# Notes on a nanobody against a ZPR1-type zinc finger domain

An aromatic residue stands out at this site: a tyrosine on the target, close to the end of a helix, with greasy valines on one side and lysines and an arginine not far off. The target is a zinc finger ZPR1-type domain-containing protein from Methanonatronarchaeia, possibly one domain of a longer chain. The binder is a nanobody. Structures and binding effects alike are computed from models, not measured.

Target sequence: MSSEKKGENTVTEEIVVSSREDLFIEVDRPAEGVLKVPELGVEITPGPAESEPLSDIMDLLTRIEGVLTSYVGESKRKKELLQKISQIKSGKKTITVVIEKPQE

Starting binder sequence: QVQLQESGGGLVQAGGSLRLSCAASGSISSFNALGWYRQAPGKQRELVAVIVGGYFIWADSVKGRFTISRDNAKNTVYLQMDSLRPEDTAVYYCNAQNFDDPENNYWGQGTQVTVSS

Folding the sequences together gives this model.
Amino acid sequence: MSSEKKGENTVTEEIVVSSREDLFIEVDRPAEGVLKVPELGVEITPGPAESEPLSDIMDLLTRIEGVLTSYVGESKRKKELLQKISQIKSGKKTITVVIEKPQE
Amino acid sequence: QVQLQESGGGLVQAGGSLRLSCAASGSISSFNALGWYRQAPGKQRELVAVIVGGYFIWADSVKGRFTISRDNAKNTVYLQMDSLRPEDTAVYYCNAQNFDDPENNYWGQGTQVTVSS
């Protein structure tokens, strides 16, 4: 059995990362929903992808680097993404991290 | 030991849709990375979309238009391609990897996708 509600089904939170200090903003992987980094073309779903909880933006970027280096074949896209991550970590590039959760 | 067979390619007009399938001859549940790559004439093979654990990574050019999924019961990986453009014309390849054993890196034969303007 399902019930119908208003059309709004998700809550969106955005974290702007524009400086090196912003790398230490805490971020959690949502228990339901998705974490997105649109500038990197990355989405992260709930689940046991890693054994350690996500802590902050620096940690998030480091894990994405690990996925790229360990599991993605050499390509122009991989090189571009690794360069973008380096620029973000040095404070030279602004990105937005988007967290979408189901409405409570 | 695992063989991958792509299907679902063909000729389609711009703005159209196709769904690619990649059937595996064995279980795909043990693979760490599953994905789709493509190669256009005269270009290097490029990433389209991959699933690694809970991480989904797309090329910029396909974000929002393509969706990757898997059906473990059928040992099949899918690529739903919507809003197709002539620039999507390429041979599309399925890939499956298990990082515990480097010899477990499998590629399909490829399926041609042609998008006409």
């Amino acid at each position: 059995m399902s019930s119908e509600k208003k059309g709004e089904n998700t809550v969106t939170e955005e974290i702007v990362v524009s400086s090196r200090e912003d790398l230490f903003i805490e971020v959690d992987r949502p228990a339901e929903g998705v974490l997105k980094v649109p500038e990197l073309g990355v989405e992260i779903t709930p689940g046991p992808a890693e054994s350690e909880p996500l802590s902050d933006i620096m940690d998030l970027l480091t894990r994405i680097e690990g996925v790229l280096t360990s599991y993605v074949g050499e390509s122009k896209r991989k090189k571009e993404l690794l360069q973008k991550i380096s620029q973000i970590k040095s404070g030279k590039k602004t990105i937005t991290v988007v967290i979408e959760k189901p409405q409570e | 030991q695992v063989q991958l067979q792509e299907s679902g390619g063909g000729l389609v007009q711009a703005g159209g849709s196709l769904r690619l399938s990649c059937a595996a001859s064995g279980s795909i549940s043990s693979f760490n990375a599953l994905g789709w790559y493509r190669q256009a004439p005269g270009k290097q093979r490029e990433l389209v979309a991959v699933i690694v654990g809970g991480y989904f990574i797309w090329a910029d050019s396909v974000k929002g238009r393509f969706t990757i999924s898997r059906d473990n019961a059928k040992n099949t990986v899918y690529l739903q391609m919507d809003s197709l453009r002539p620039e999507d014309t390429a041979v599309y390849y399925c890939n499956a990897q298990n990082f515990d054993d480097p010899e477990n890196n499998y590629w399909g034969q490829g399926t041609q996708v042609t998008v006409s303007s």

Residues are numbered sequentially along each chain, not by an antibody scheme. The tyrosine is the target's Y71. In the starting model, the binder's V52 (CDR2) and F99 (CDR3) both pack against it. The rest of CDR2 runs along the target's strand G41 to I44 and on to T45, joined by backbone hydrogen bonds. Y55 sits on the target's I44, I64 and V67, while I57 covers V42. At the edge, the binder's D60 forms salt bridges with the target's R77 and K84. This design is the first baseline.

## Step 1: F56Y

With F56Y, in CDR2, the overall complex is predicted to be more loosely bound. F56 shares a backbone hydrogen bond with the target's E43 and packs on T45. In the new model the binder sits differently: Y56 pairs with T45 instead and lies against P46, G47 and P48. The added hydroxyl makes this side chain more polar, which may not suit the old position. The baseline stays.

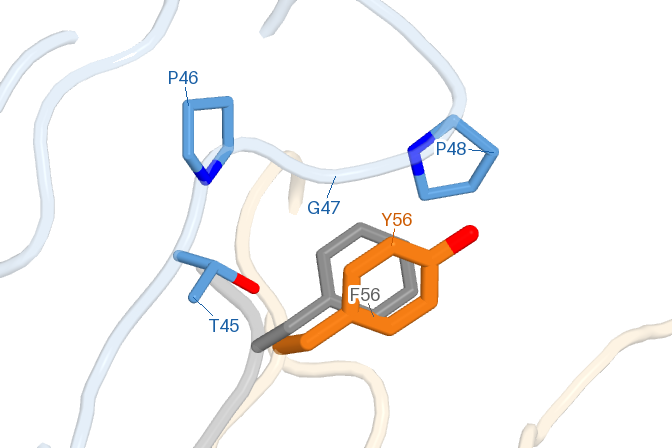
Close-up of F56Y, with the old side chain in gray, the new one in orange and target residues T45, P46, G47 and P48 in blue; the old binder is laid onto the new pose. Dashes in these pictures mark polar contacts in a single prediction; the description keeps to bonds found in a majority of the models.

## Step 2: F56Y and A59L

Think of F56Y plus A59L, both in CDR2, as a predicted downgrade to binding. Y56 still packs on the target's T45 but loses the backbone bond to E43. L59 now covers R77, which A59 hardly reaches, and the binder's N32 and A33 pick up contact with Y71. These gains don't make up the difference. F56Y also loses alone, so it may be the main burden, though A59L isn't cleared. The baseline stays.

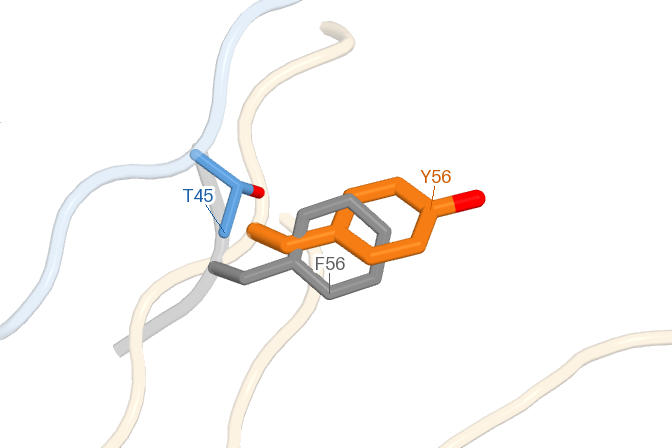
Close-up of F56Y in the F56Y, A59L variant, with the old binder laid onto the new pose and target residue T45 drawn.

## Step 3: A33Y and I57N

Our calculations indicate that A33Y, in CDR1, with I57N, in CDR2, strongly disfavors complex formation with the target. In the baseline, A33 only grazes the target's Y71, while I57 packs on V42. The model can't place the variant reliably, so its new contacts can't be read. Putting a polar asparagine where a greasy isoleucine met a valine is a plausible cause, but the bulky Y33 could share the blame. The baseline stays.

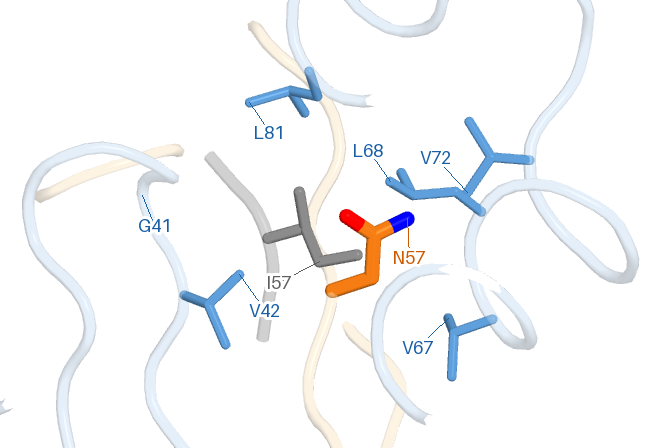
Close-up of I57N in the A33Y, I57N variant, with target residues G41, V42, V67, L68, V72 and L81 drawn.

## Step 4: V52L and W58Y

The variant with V52L and W58Y, both in CDR2, looks like a far worse binder than the running best, by prediction. V52 packs on the target's V67 and Y71. W58 bonds through its backbone to G41 and R77, and its side chain rests on E43. Here too the modelled placement is too uncertain to interpret, and the pair doesn't show which swap does the harm. The baseline stays.

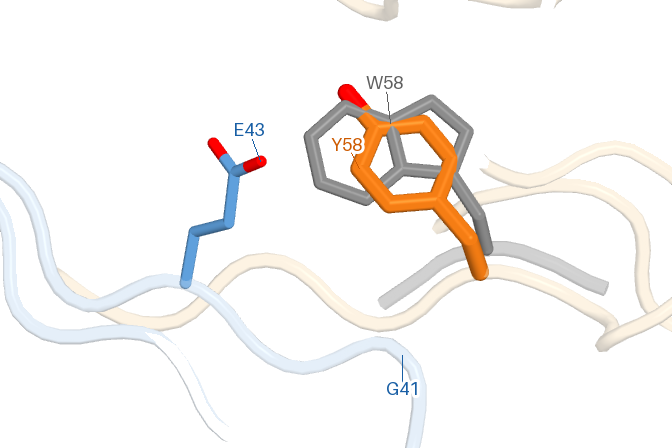
Close-up of W58Y in the V52L, W58Y variant, with target residues G41 and E43 drawn.

## Step 5: G54D

After G54D, in CDR2, the binder is predicted to hold on to the target more tightly than the running best does. G54 has no side chain to offer, only backbone hydrogen bonds with the target's T45. D54 keeps those and adds a salt bridge with R29, while I57 also gains contact with L68. The new pairing of opposite charges probably helps. G54D is carried forward into the new baseline.

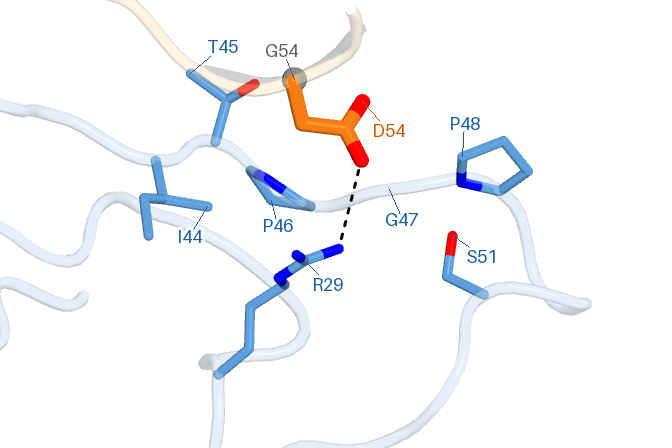
Close-up of G54D, with target residues R29, I44, T45, P46, G47, P48 and S51 drawn.

## Step 6: A59V and Q97D

With A59V, in CDR2, and Q97D, in CDR3, the overall complex is predicted to be more loosely bound. V59 gains packing on the target's R77, but D97 no longer holds the contact that Q97 made with Y71. Elsewhere, the binder's Y37 lets go of G73 and L47 lets go of R77. The lost contacts seem to outweigh the gained one, though the two swaps can't be separated. The baseline stays.

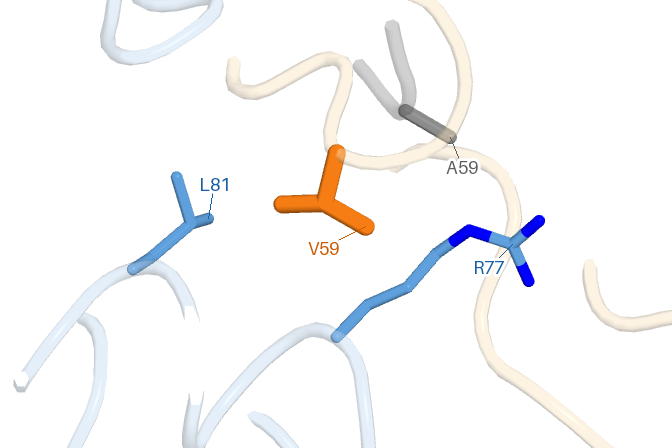
Close-up of A59V in the A59V, Q97D variant, with target residues R77 and L81 drawn.

## Step 7: I57K and F99I

Think of I57K, in CDR2, plus F99I, in CDR3, as a large predicted downgrade to binding. In the baseline, I57 packs on the target's V42 and L68, and F99 on Y71. No dependable placement emerges for the variant, so the new contacts stay unknown. A charged lysine is a poor match for a greasy valine and leucine, which may explain much of the loss. The baseline stays.

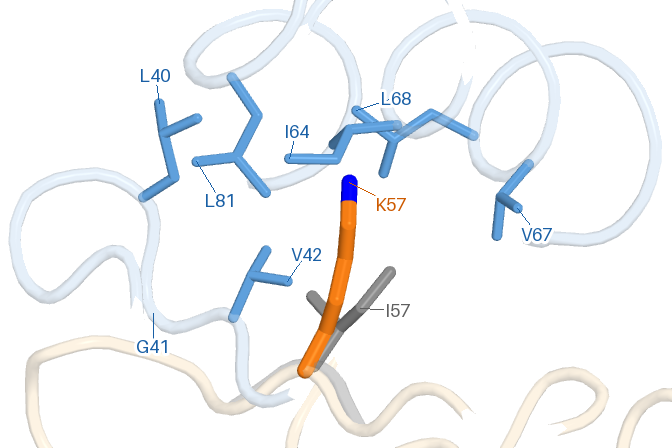
Close-up of I57K in the I57K, F99I variant, laid onto the earlier design's pose, with target residues L40, G41, V42, I64, V67, L68 and L81 drawn.

## Step 8: F99I

Our calculations indicate that F99I, alone in CDR3, is neutral toward complex formation with the target. I99 gives up the packing of F99 on the target's Y71, while the neighboring Q97 gains a hydrogen bond to the backbone of Y71. One may offset the other. Since this swap costs nothing clear by itself, the heavy loss in the previous step points to I57K. The baseline stays.

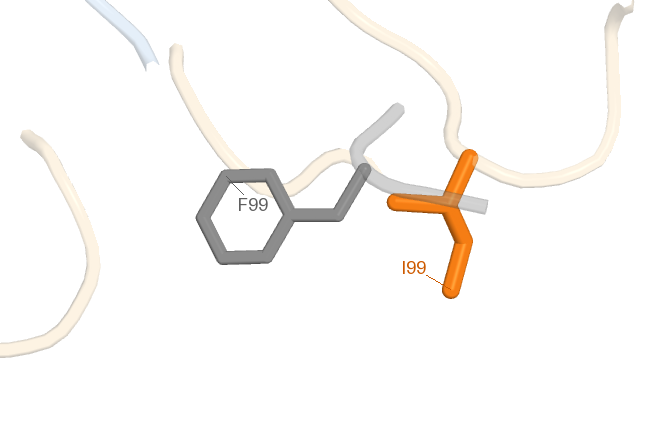
Close-up of F99I, with the old binder laid onto the new pose; no target residue is close enough to be drawn.

## Step 9: I57L and F99V

The variant with I57L, in CDR2, and F99V, in CDR3, looks like a worse binder than the running best, by prediction. L57 still packs on the target's V42 and L68, and V99 touches S70 as well as Y71. The listed contacts are therefore kept or widened, and they don't explain the loss. The baseline stays.

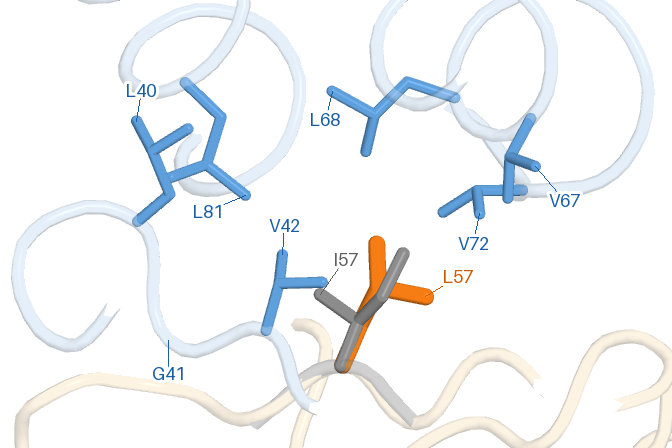
Close-up of I57L in the I57L, F99V variant, with target residues L40, G41, V42, V67, L68, V72 and L81 drawn.

## Step 10: D54G and W58K

After D54G and W58K, both in CDR2, the binder is predicted to hold on to the target far more loosely than the running best does. The salt bridge to the target's R29 disappears, and the binder shifts. Backbone pairing moves from T45 to G47 at position 54, and from G41 to E43 at position 58. Undoing an earlier gain should cost something, but how much K58 adds is unclear. The baseline stays.

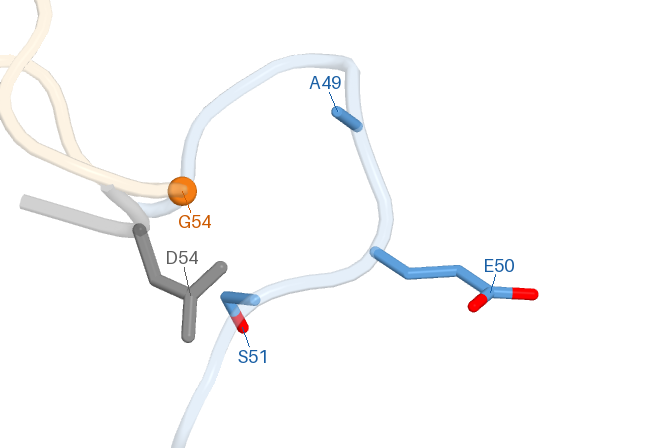
Close-up of D54G in the D54G, W58K variant, with the old binder laid onto the new pose and target residues A49, E50 and S51 drawn.

## Step 11: V52L

With V52L alone, in CDR2, the overall complex is predicted to be much more loosely bound. L52 still packs on the target's V67 and Y71, but the binder's Y37 loses its hold on G73. The larger side chain may crowd a snug spot. This also makes V52L a likely culprit in its earlier pairing with W58Y. The baseline stays.

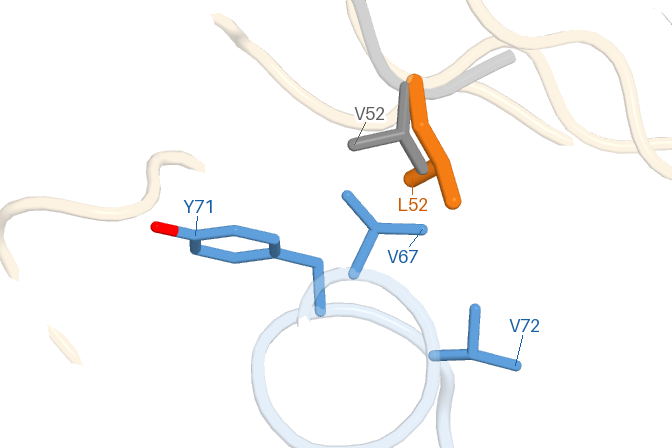
Close-up of V52L, with target residues V67, Y71 and V72 drawn.

## Step 12: D54N and F99R

Think of D54N, in CDR2, plus F99R, in CDR3, as a predicted upgrade to binding. N54 gives up the salt bridge with the target's R29, but its side chain now hydrogen-bonds to the backbone of T45. R99 makes only slight contact with Y71, where F99 packed. F56 also gains packing on E43. The new hydrogen bond may help, but the credit can't be divided between the swaps. Both are carried forward into the new baseline.

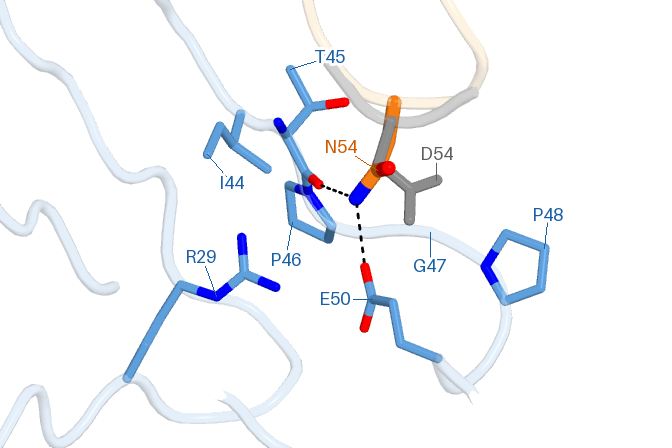
Close-up of D54N in the D54N, F99R variant, with target residues R29, I44, T45, P46, G47, P48 and E50 drawn.

## Step 13: I57T and D100Y

Our calculations indicate that I57T, in CDR2, with D100Y, in CDR3, strongly disfavors complex formation with the target. T57 trades the packing of I57 on the target's L68 for a hydrogen bond to the backbone of G41. Position 100 has no lasting contact before or after. Losing greasy surface at 57 is a reasonable suspect, though Y100 isn't ruled out. The baseline stays.

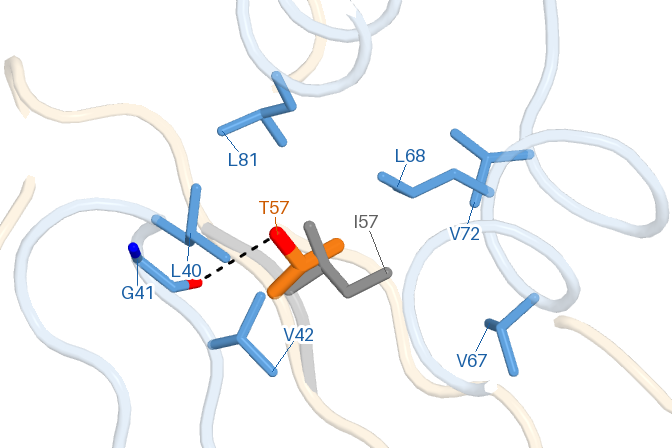
Close-up of I57T in the I57T, D100Y variant, with target residues L40, G41, V42, V67, L68, V72 and L81 drawn.

## Step 14: Y55W and F56L

The variant with Y55W and F56L, both in CDR2, looks like a worse binder than the running best, by prediction. W55 keeps the target's I44, I64 and V67 and adds V42, L60 and R63. L56 keeps its contacts with E43 and T45. More contact doesn't bring a better result here, and the model doesn't show why. The baseline stays.

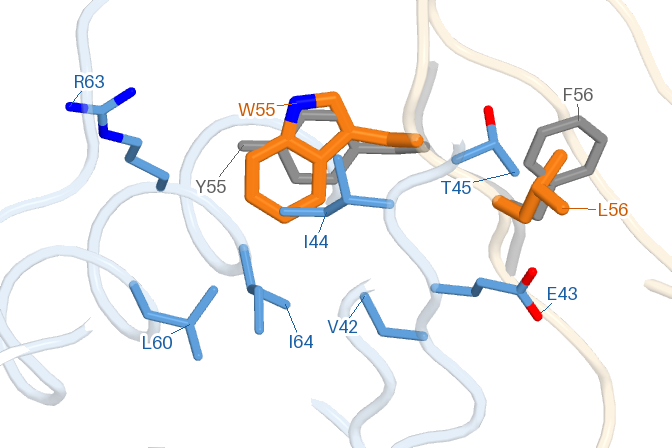
Close-up of Y55W and F56L, with target residues V42, E43, I44, T45, L60, R63 and I64 drawn.

## Step 15: Y55W and A59L

After Y55W and A59L, both in CDR2, the binder is predicted to hold on to the target far more loosely than the running best does. W55 again spreads over V42, L60 and R63 but loses V67, and L59 packs on R77. Two larger side chains may be hard to fit together, yet the contacts alone don't account for so large a drop. The baseline stays.

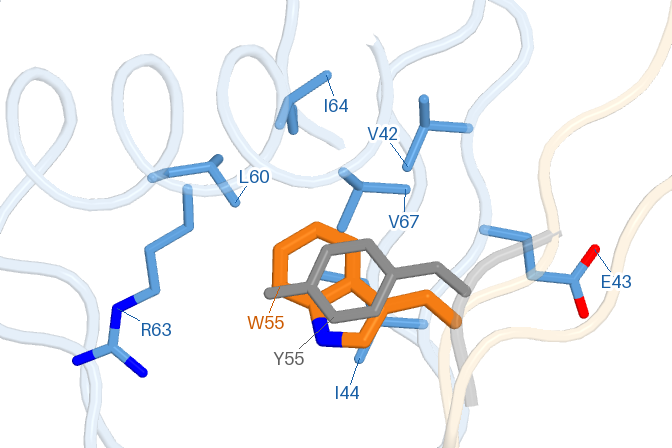
Close-up of Y55W in the Y55W, A59L variant, with target residues V42, E43, I44, L60, R63, I64 and V67 drawn.

## Step 16: W58Y and D100E

With W58Y, in CDR2, and D100E, in CDR3, the overall complex is predicted to be more tightly bound. Y58 keeps both backbone links of W58, to the target's G41 and R77. E100 keeps the negative charge of D100 and, like it, makes no lasting contact. The contacts don't explain the gain or say which swap brings it. Both are carried forward.

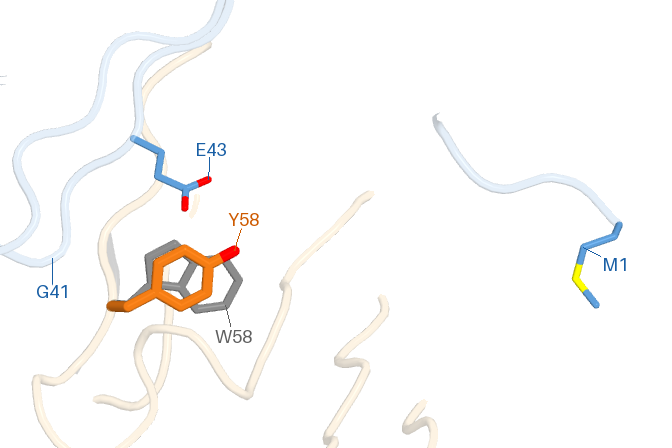
Close-up of W58Y in the W58Y, D100E variant, with target residues M1, G41 and E43 drawn.

## The best design

The last baseline is the overall best, with a large predicted gain over the start. It carries G54N, W58Y, F99R and D100E.

Final binder sequence: QVQLQESGGGLVQAGGSLRLSCAASGSISSFNALGWYRQAPGKQRELVAVIVGNYFIYADSVKGRFTISRDNAKNTVYLQMDSLRPEDTAVYYCNAQNREDPENNYWGQGTQVTVSS

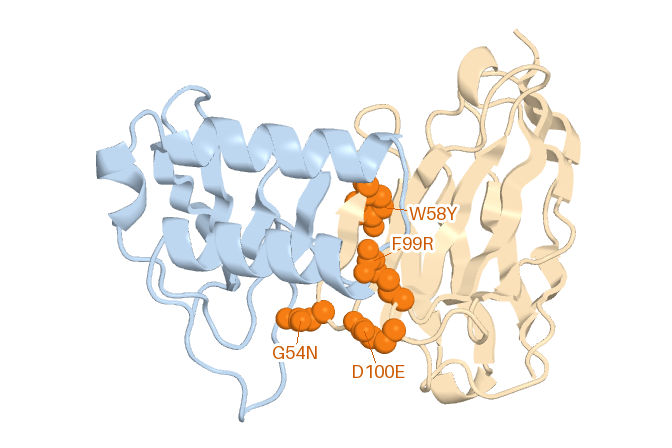
The whole final complex, with the target in pale blue, the binder in pale orange and the side chains that differ from the start as orange spheres.

## What this target wants from a binder

The predictions favor a CDR2 that lies along the target's strand from G41 to T45, with small or medium greasy side chains facing its greasy patch. Position 52 should stay valine, since leucine alone costs a great deal. Position 57 favors isoleucine: lysine looks clearly harmful, asparagine and threonine fail in pairs, and even leucine loses, though alongside F99V.

Y55 covers the target's I44, I64 and V67, and both tryptophan variants lose, each with a partner swap. F56 is better kept than made tyrosine; leucine there is tested only beside Y55W. A59 is best left small for now, as larger side chains reach R77 but never come out ahead, always in company.

Position 54 wants a polar side chain that can engage R29 or the backbone of T45. Aspartate beats glycine outright, and asparagine improves further alongside F99R. Position 58 accepts tyrosine in the best design, while lysine fails beside D54G. Position 99 is forgiving: isoleucine is neutral, and arginine belongs to a winning pair, despite sitting near the target's K78.

D60 is never varied, but its salt bridges with R77 and K84 suggest keeping a negative charge there. Above all, the predictions warn against polar or charged groups at position 57, extra bulk at 52, and counting new contacts as proof of a better fit.